The target is a bacterial DUF3574 domain-containing protein.

Target sequence: MRRLAPLFILWAIACSSVLYVREQCDTLYFGTARPDGTSVTDAEWRQFVREVIEPHVPGFTQWAAQGEWKGKSEATHIVQIVHSAREQPPIAQMIAEYKQRFAQESVLHVRSIVWLQVR

Starting nanobody, numbered sequentially along the chain: QVQLVETGGGLVQPGGSLRLSCTASGFTISSYSPTWYRQAPGKQRELVAVINADGSYTNYTDSVRGRFTISRDNTKNMVYLQMNSLKPEDTAVYYCNVLGNNSWGQGTQVTVSS

The predicted pose of the binder on its target:
Amino acid sequence: MRRLAPLFILWAIACSSVLYVREQCDTLYFGTARPDGTSVTDAEWRQFVREVIEPHVPGFTQWAAQGEWKGKSEATHIVQIVHSAREQPPIAQMIAEYKQRFAQESVLHVRSIVWLQVR
Amino acid sequence: QVQLVETGGGLVQPGGSLRLSCTASGFTISSYSPTWYRQAPGKQRELVAVINADGSYTNYTDSVRGRFTISRDNTKNMVYLQMNSLKPEDTAVYYCNVLGNNSWGQGTQVTVSS
């Protein structure tokens, strides 16, 4: 009874509770194709990041990608924000601002749960 | 209708203080991250300060960091900007807004003049 269960419990607690913190990862997929056939330019994207994303979060990562939808390809900006559940970024409002500025119908938002450590 | 009304501007000497207020109507500000902006004559509107929904995160443009403080009172549906150590460069019309809203208030004029 007590010989094996206590050892496994202590080992599991030490592995999970000391080294990694549970947080949220929000990933936003900003398509750049506009309905009028133009694209969101790099200058417009940099301005959006500076005015909308940077002020509202302590940190984020971004990269360029290609998105595919119904056989059409478009350049896509991906923004990833890792944060505690308490420090919620204004994701819905960032998306609304992007849609308003660039006439976008939708922005894909993926939320995942992560265990992280800054080393 | 979503509406944000700015008050508390005025004429002040360099080194003085002002407190701006932003009153939200037509929606509840408590789930938003409101932002103070300012626009000087002939310049683009610029971000001044942000505060997240529960007030645990704030951020400021570098030129006001340490002098201005954003705060909120969700029970009154209000946001504030305490402006200390004012400089002539702070002269502008100040606006309050939330992301995704393209309806701007009239703003409140702040003039810092010796």

Every verdict on binding comes from a predicted interface, so structures and outcomes alike are computed, not measured.

Trial 1 makes the replacements Y32L and T35S in the binder's CDR1, and N52R and D54R in CDR2. Y32 rests on target Q93, T35 hydrogen-bonds to target H56, and N52 and D54 graze target E87 and R86, respectively. With these in place, the target is predicted to be engaged better than by the starting design, and the variant becomes the baseline. R52 forms a salt bridge with target E87, bonds to the target's H56 backbone and lies against its Q88 and P89. R54 bonds to the target backbone at A85 and Q88, and binder S56 gains a backbone bond to target E87. L32 keeps the old contact, while S35 only brushes target H56. The CDR2 bonds probably help, though no replacement is isolated.

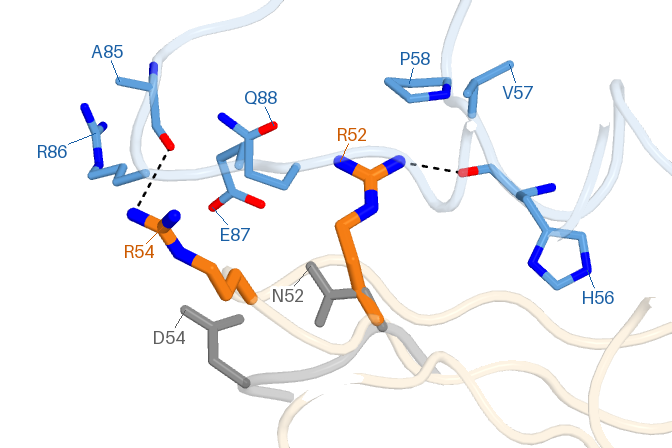
N52R and D54R near target H56 and A85 to Q88, with old side chains gray, new ones orange and target residues blue. Each close-up shows one of several predicted models, with close polar atoms joined by dashes; the text counts only contacts that most of the models share.

Trial 2, S35T, restores threonine where serine brushes target H56. Following this replacement, the complex shows impaired predicted binding. T35 makes only the same faint contact, and binder S33 loses a backbone hydrogen bond to target Q93, suggesting that the extra methyl shifts CDR1.

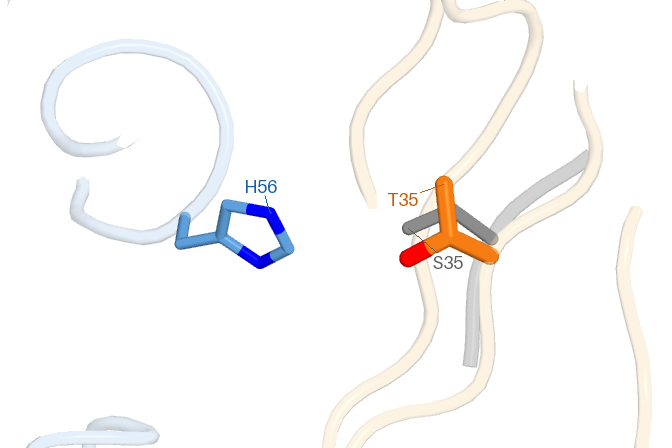
S35T beside target H56.

Trial 3, R52I, replaces the arginine that pairs with target E87 and bonds to the target's H56 backbone. Think of it as a downgrade to predicted binding. Isoleucine lies against target E87, Q88 and P89 but makes neither polar link, so packing alone seems a poor substitute.

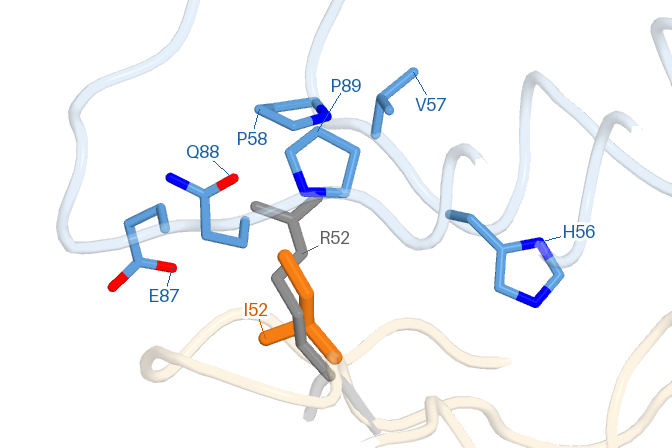
R52I with target H56, E87, Q88 and P89.

Trial 4, R54K, changes a residue bonded to the target backbone at A85 and Q88. With lysine in place, the target is predicted to be engaged better than by the baseline, and K54 is carried forward. It gives up the bond to target A85, keeps the one to Q88 and lies along the target's R86 and Q88. Its slimmer tip may fit this loop more easily.

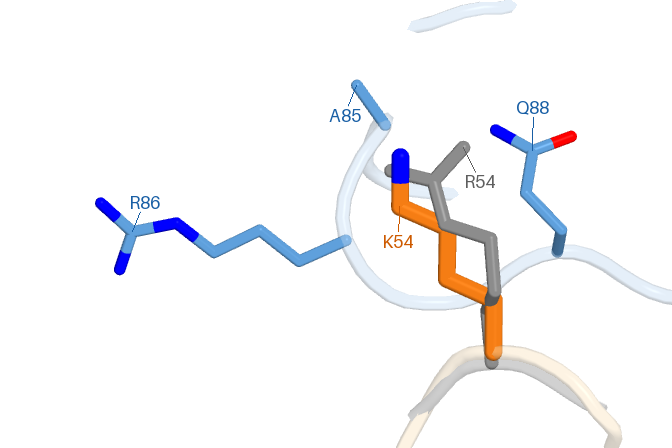
R54K with target A85, R86 and Q88.

Trial 5 combines S33G, S56L, Y57E and L99F. S33 contacts target P90 and Q93, S56 hydrogen-bonds to target E87, and Y57 covers target H56, V57 and P58. In CDR3, L99 sits among target V52, H56, Q93, M94 and E97. Following these replacements, predicted binding is severely impaired. No reliable binding arrangement emerges, so the loss cannot be traced to one change.

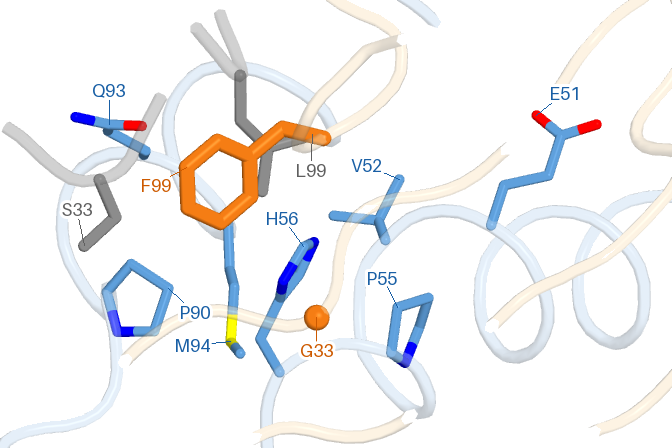
L99F and S33G with target V52, H56, P90, Q93 and M94.

Trial 6 makes L32V, S56K, Y57G and N101H. L32 touches target Q93, S56 and Y57 both bond to target E87, and N101 in CDR3 skims target E97 and Q100. The set amounts to a large predicted downgrade. The binder cannot be placed with confidence; losing the Y57 ring from target H56 to P58 is one possible cause.

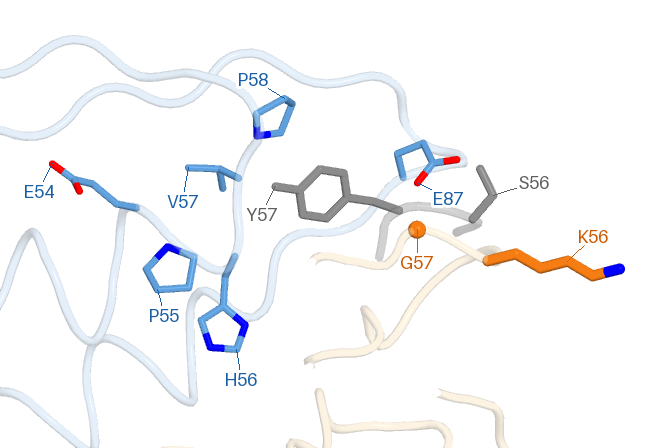
Y57G and S56K, laid onto the baseline pose, near target H56, P58 and E87.

Trial 7 pairs K54Q with S56G, where K54 lies along target R86 and Q88 and S56 bonds to target E87. With both in place, modelled engagement is far worse than the baseline's. Q54 retains only packing against target Q88, and G56 hardly reaches target E87. Backbone bonds from binder G55 to target R86 and binder Y57 to target E87 also disappear, suggesting that the CDR2 turn loosens.

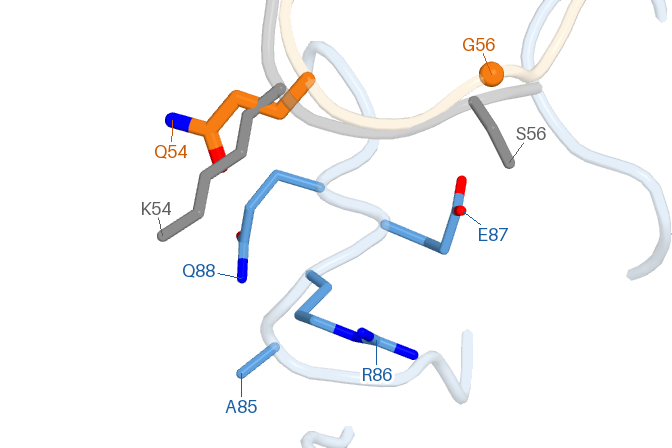
K54Q and S56G with target R86, E87 and Q88.

Trial 8 makes S31D in CDR1 and N102S in CDR3. S31 has no lasting target contact, while N102 leans on and hydrogen-bonds to target Q100. Following these replacements, the complex shows improved predicted binding, and both join the baseline. D31 still lacks a steady partner, and S102 bonds to target Q100 through its backbone. The contacts do not clearly explain the gain or show which replacement supplies it.

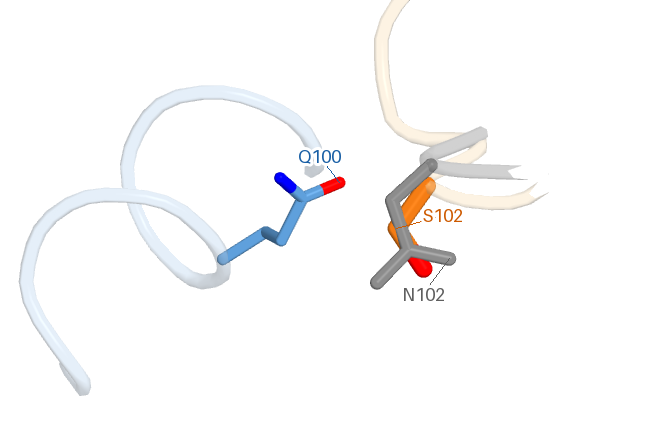
N102S beside target Q100.

Trial 9 puts L99P and S102L into CDR3. L99 nestles against helical target residues including V52 and M94, and S102 bonds to target Q100. Think of the pair as a major downgrade to expected binding. No dependable complex is modelled. Proline may distort the loop as well as remove leucine's packing, but S102L could contribute.

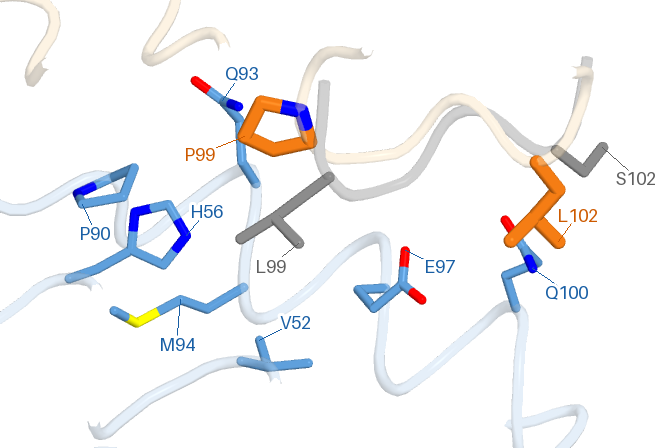
L99P and S102L, laid onto the baseline pose, near target V52, M94 and Q100.

Trial 10, S35F, enlarges the serine that brushes target H56. With phenylalanine in place, the target is predicted to be engaged far less well. F35 finds no steady contact. Binder D31, R52 and Y57 gain hydrogen bonds, but K54 and G55 lose their backbone bonds to target Q88 and R86. The ring probably displaces the binder; as with threonine, extra bulk here seems unwelcome.

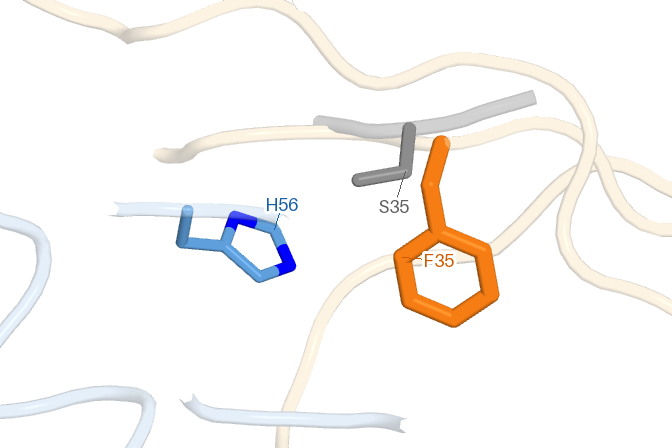
S35F beside target H56.

Trial 11 makes G55A and S56G, where G55 bonds backbone to backbone with target R86 and S56 holds target E87. Following the pair, modelled binding is greatly impaired. A55 touches target E87, but G56 has no stable contact, binder R52 loses its salt bridge, and K54 loses its bond to target Q88. These CDR2 contacts appear to depend on one another.

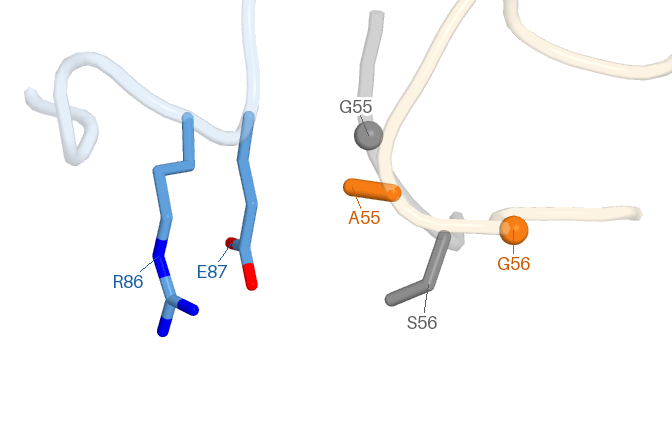
G55A and S56G with target R86 and E87.

Trial 12, S56T, changes the serine that bonds to target E87 through both backbone and side chain. Think of it as neutral for predicted binding; the baseline keeps serine. Threonine makes the same bonds, presumably because it preserves the hydroxyl.

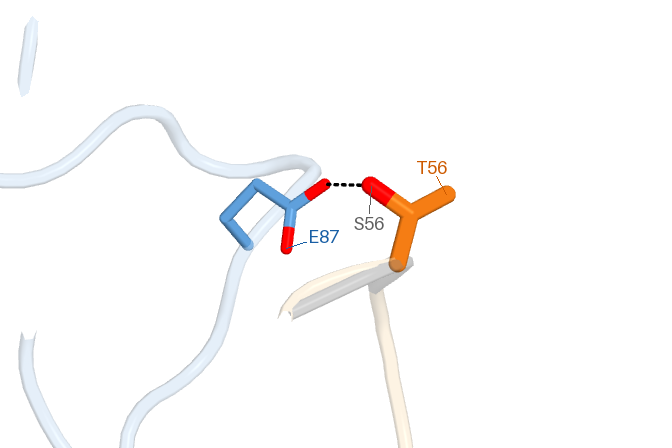
S56T beside target E87.

Trial 13 combines G55R, Y57R, V98I and S102R. G55 bonds to target R86, Y57 covers target H56 to P58, V98 in CDR3 grazes target Q93, and S102 bonds to target Q100. With these in place, computed engagement falls far below the baseline's. The binder's position is uncertain. Bulky, charged arginines may disrupt CDR2, but no contacts are available to confirm that.

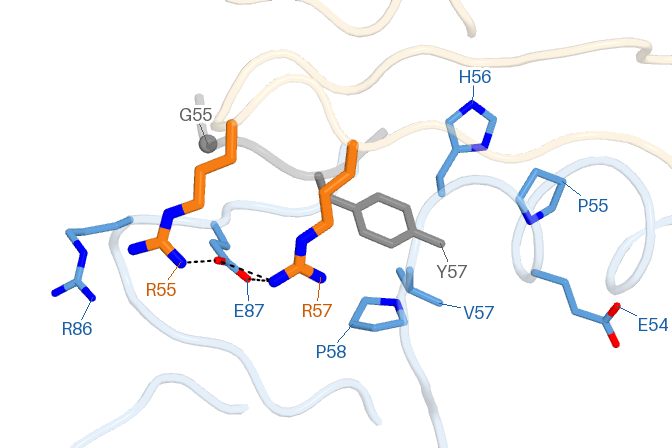
Y57R and G55R with target H56, P58, R86 and E87.

Trial 14 makes L32T, R52E, Y57E and S102G. L32 touches target Q93, R52 pairs with target E87, Y57 covers target H56 to P58, and S102 bonds to target Q100. Following these replacements, predicted binding is sharply impaired, and no trustworthy pose results. Repulsion between the new glutamates and target E87 is plausible, though not tested alone.

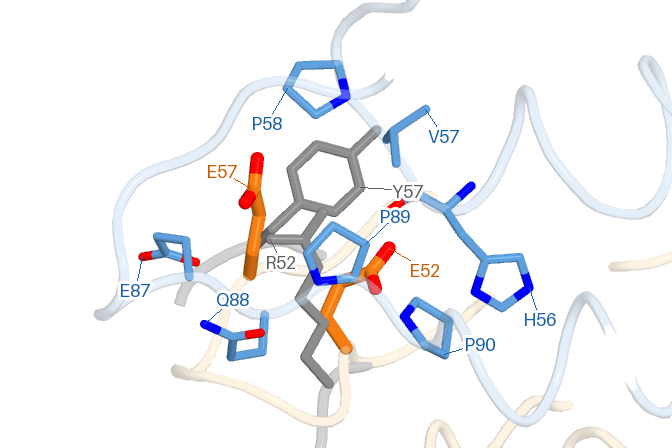
Y57E and R52E, laid onto the baseline pose, near target H56, P58 and E87.

Trial 15, Y57F, removes the hydroxyl that bonds to the backbone of target V57. This counts as a neutral replacement for modelled binding, and tyrosine stays. F57 loses that bond but still covers target H56 to P58 and keeps its backbone bond to target E87. The ring seems to matter more than the hydroxyl.

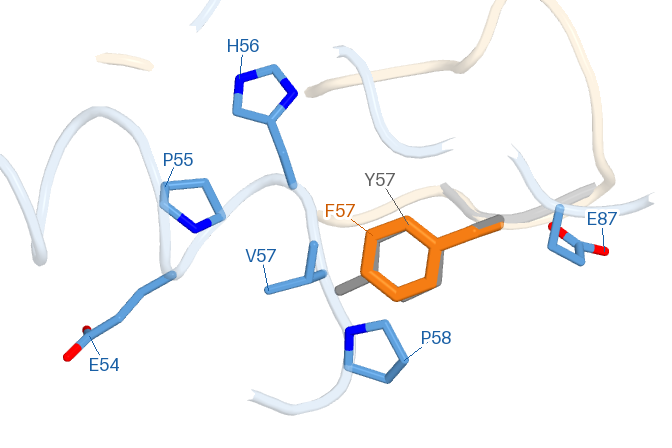
Y57F with target H56, V57, P58 and E87.

Trial 16 pairs R52N with G55R. R52 spans target H56 and E87 to P89, while G55 bonds to target R86. With both in place, the target is expected to be engaged much worse than by the baseline. N52 keeps only the bond to the target's H56 backbone, and R55 has no steady partner. Binder K54 and S56 lose their bonds to target Q88 and E87. Either the missing salt bridge or a turn strained without glycine could be responsible.

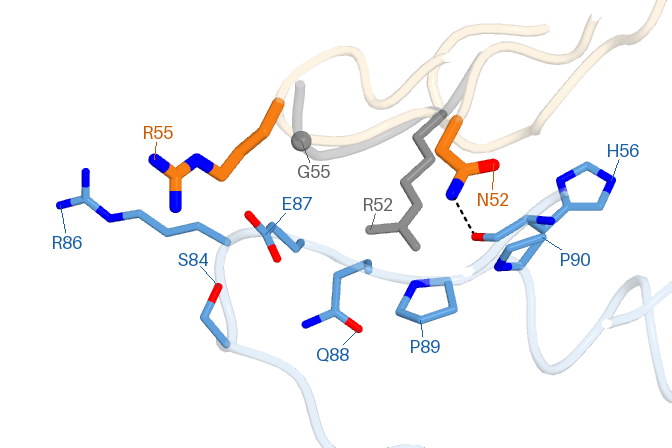
R52N and G55R with target H56 and R86 to P89.

Trial 17, L99Y, replaces the leucine seated among target V52, H56, Q93, M94 and E97. Following this replacement alone, predicted binding is severely impaired, with no convincing placement of the binder. The site probably has too little room for a larger ring with a polar tip.

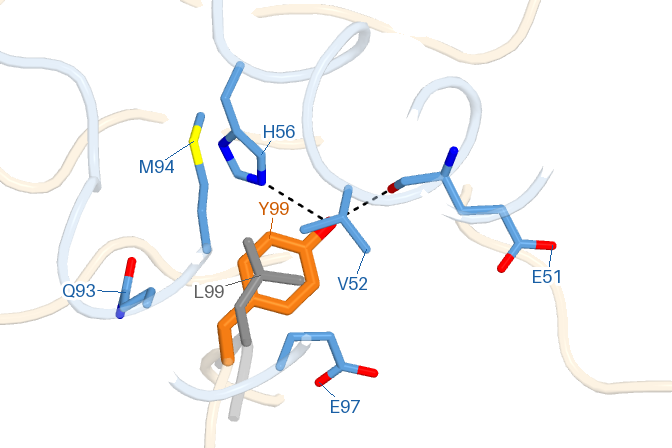
L99Y with target V52, H56, Q93, M94 and E97.

Trial 18 makes V50P and R52Q in CDR2. V50 rests on target P55 and H56, and R52 links target H56 to E87. Think of the pair as a steep predicted downgrade. P50 only skims valine's former partners, Q52 retains just the contact with target Q88, and binder N59 loses its bond to target P55. A distorted strand and the lost charge may both contribute.

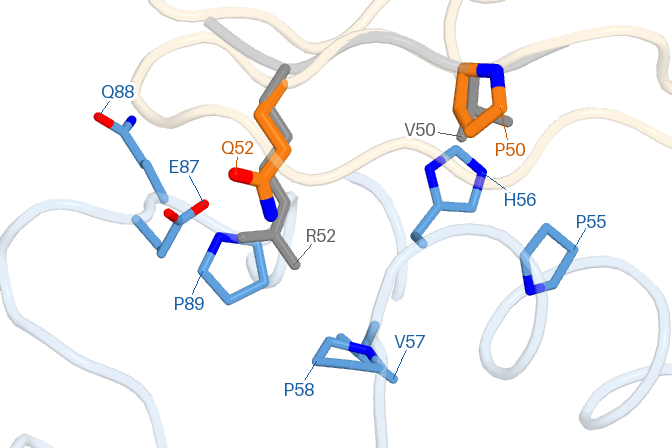
R52Q and V50P with target P55, H56, E87 and Q88.

Trial 19, N59S, changes the CDR2 asparagine that hydrogen-bonds to the backbone of target P55. With serine in place, predicted engagement is far worse than the baseline's. S59 scarcely meets target P55, probably because it is too short to make the bond.

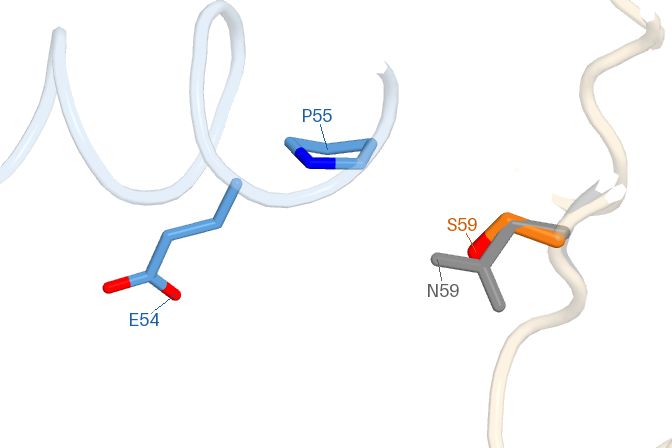
N59S with target E54 and P55.

The best design is the baseline set in trial 8, carrying S31D, Y32L, T35S, N52R, D54K and N102S relative to the start. It is predicted to bind far better than the starting nanobody, with a confidently modelled interface.

Final sequence: QVQLVETGGGLVQPGGSLRLSCTASGFTISDLSPSWYRQAPGKQRELVAVIRAKGSYTNYTDSVRGRFTISRDNTKNMVYLQMNSLKPEDTAVYYCNVLGNSSWGQGTQVTVSS

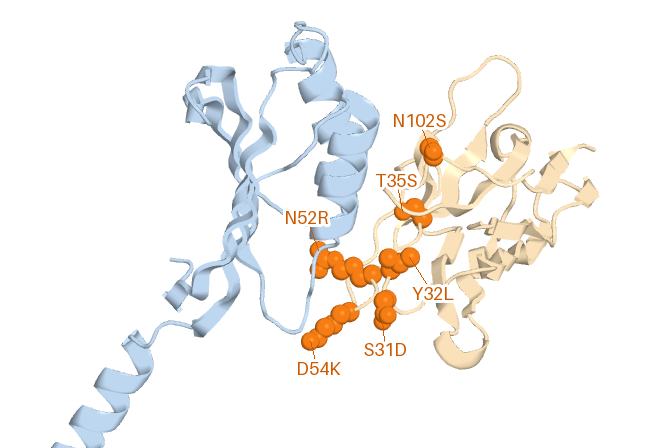
The final complex, with the target pale blue, the binder pale orange and side chains that differ from the start as orange spheres.

The predictions favor a binder whose CDR2 joins two target stretches, P55 to P58 and R86 to P89. On the binder, that means arginine at 52 to pair with target E87, lysine at 54, glycine at 55 (though it is only ever replaced alongside other residues), serine or threonine at 56, tyrosine or phenylalanine at 57, and asparagine at 59 to reach the target backbone. Binder L47 and V50 add nonpolar contact with target P55. Against the target's helices, the favored design seats leucine at 99, rests L32 and S33 by target Q93, and uses the backbone of G100 and S102 to bond to target E97 and Q100. The predictions disfavor enlarging serine at binder position 35, losing the positive charge at 52, shortening 59 or putting tyrosine at 99, as well as combinations that strip the hydroxyl from 56 or the ring from 57.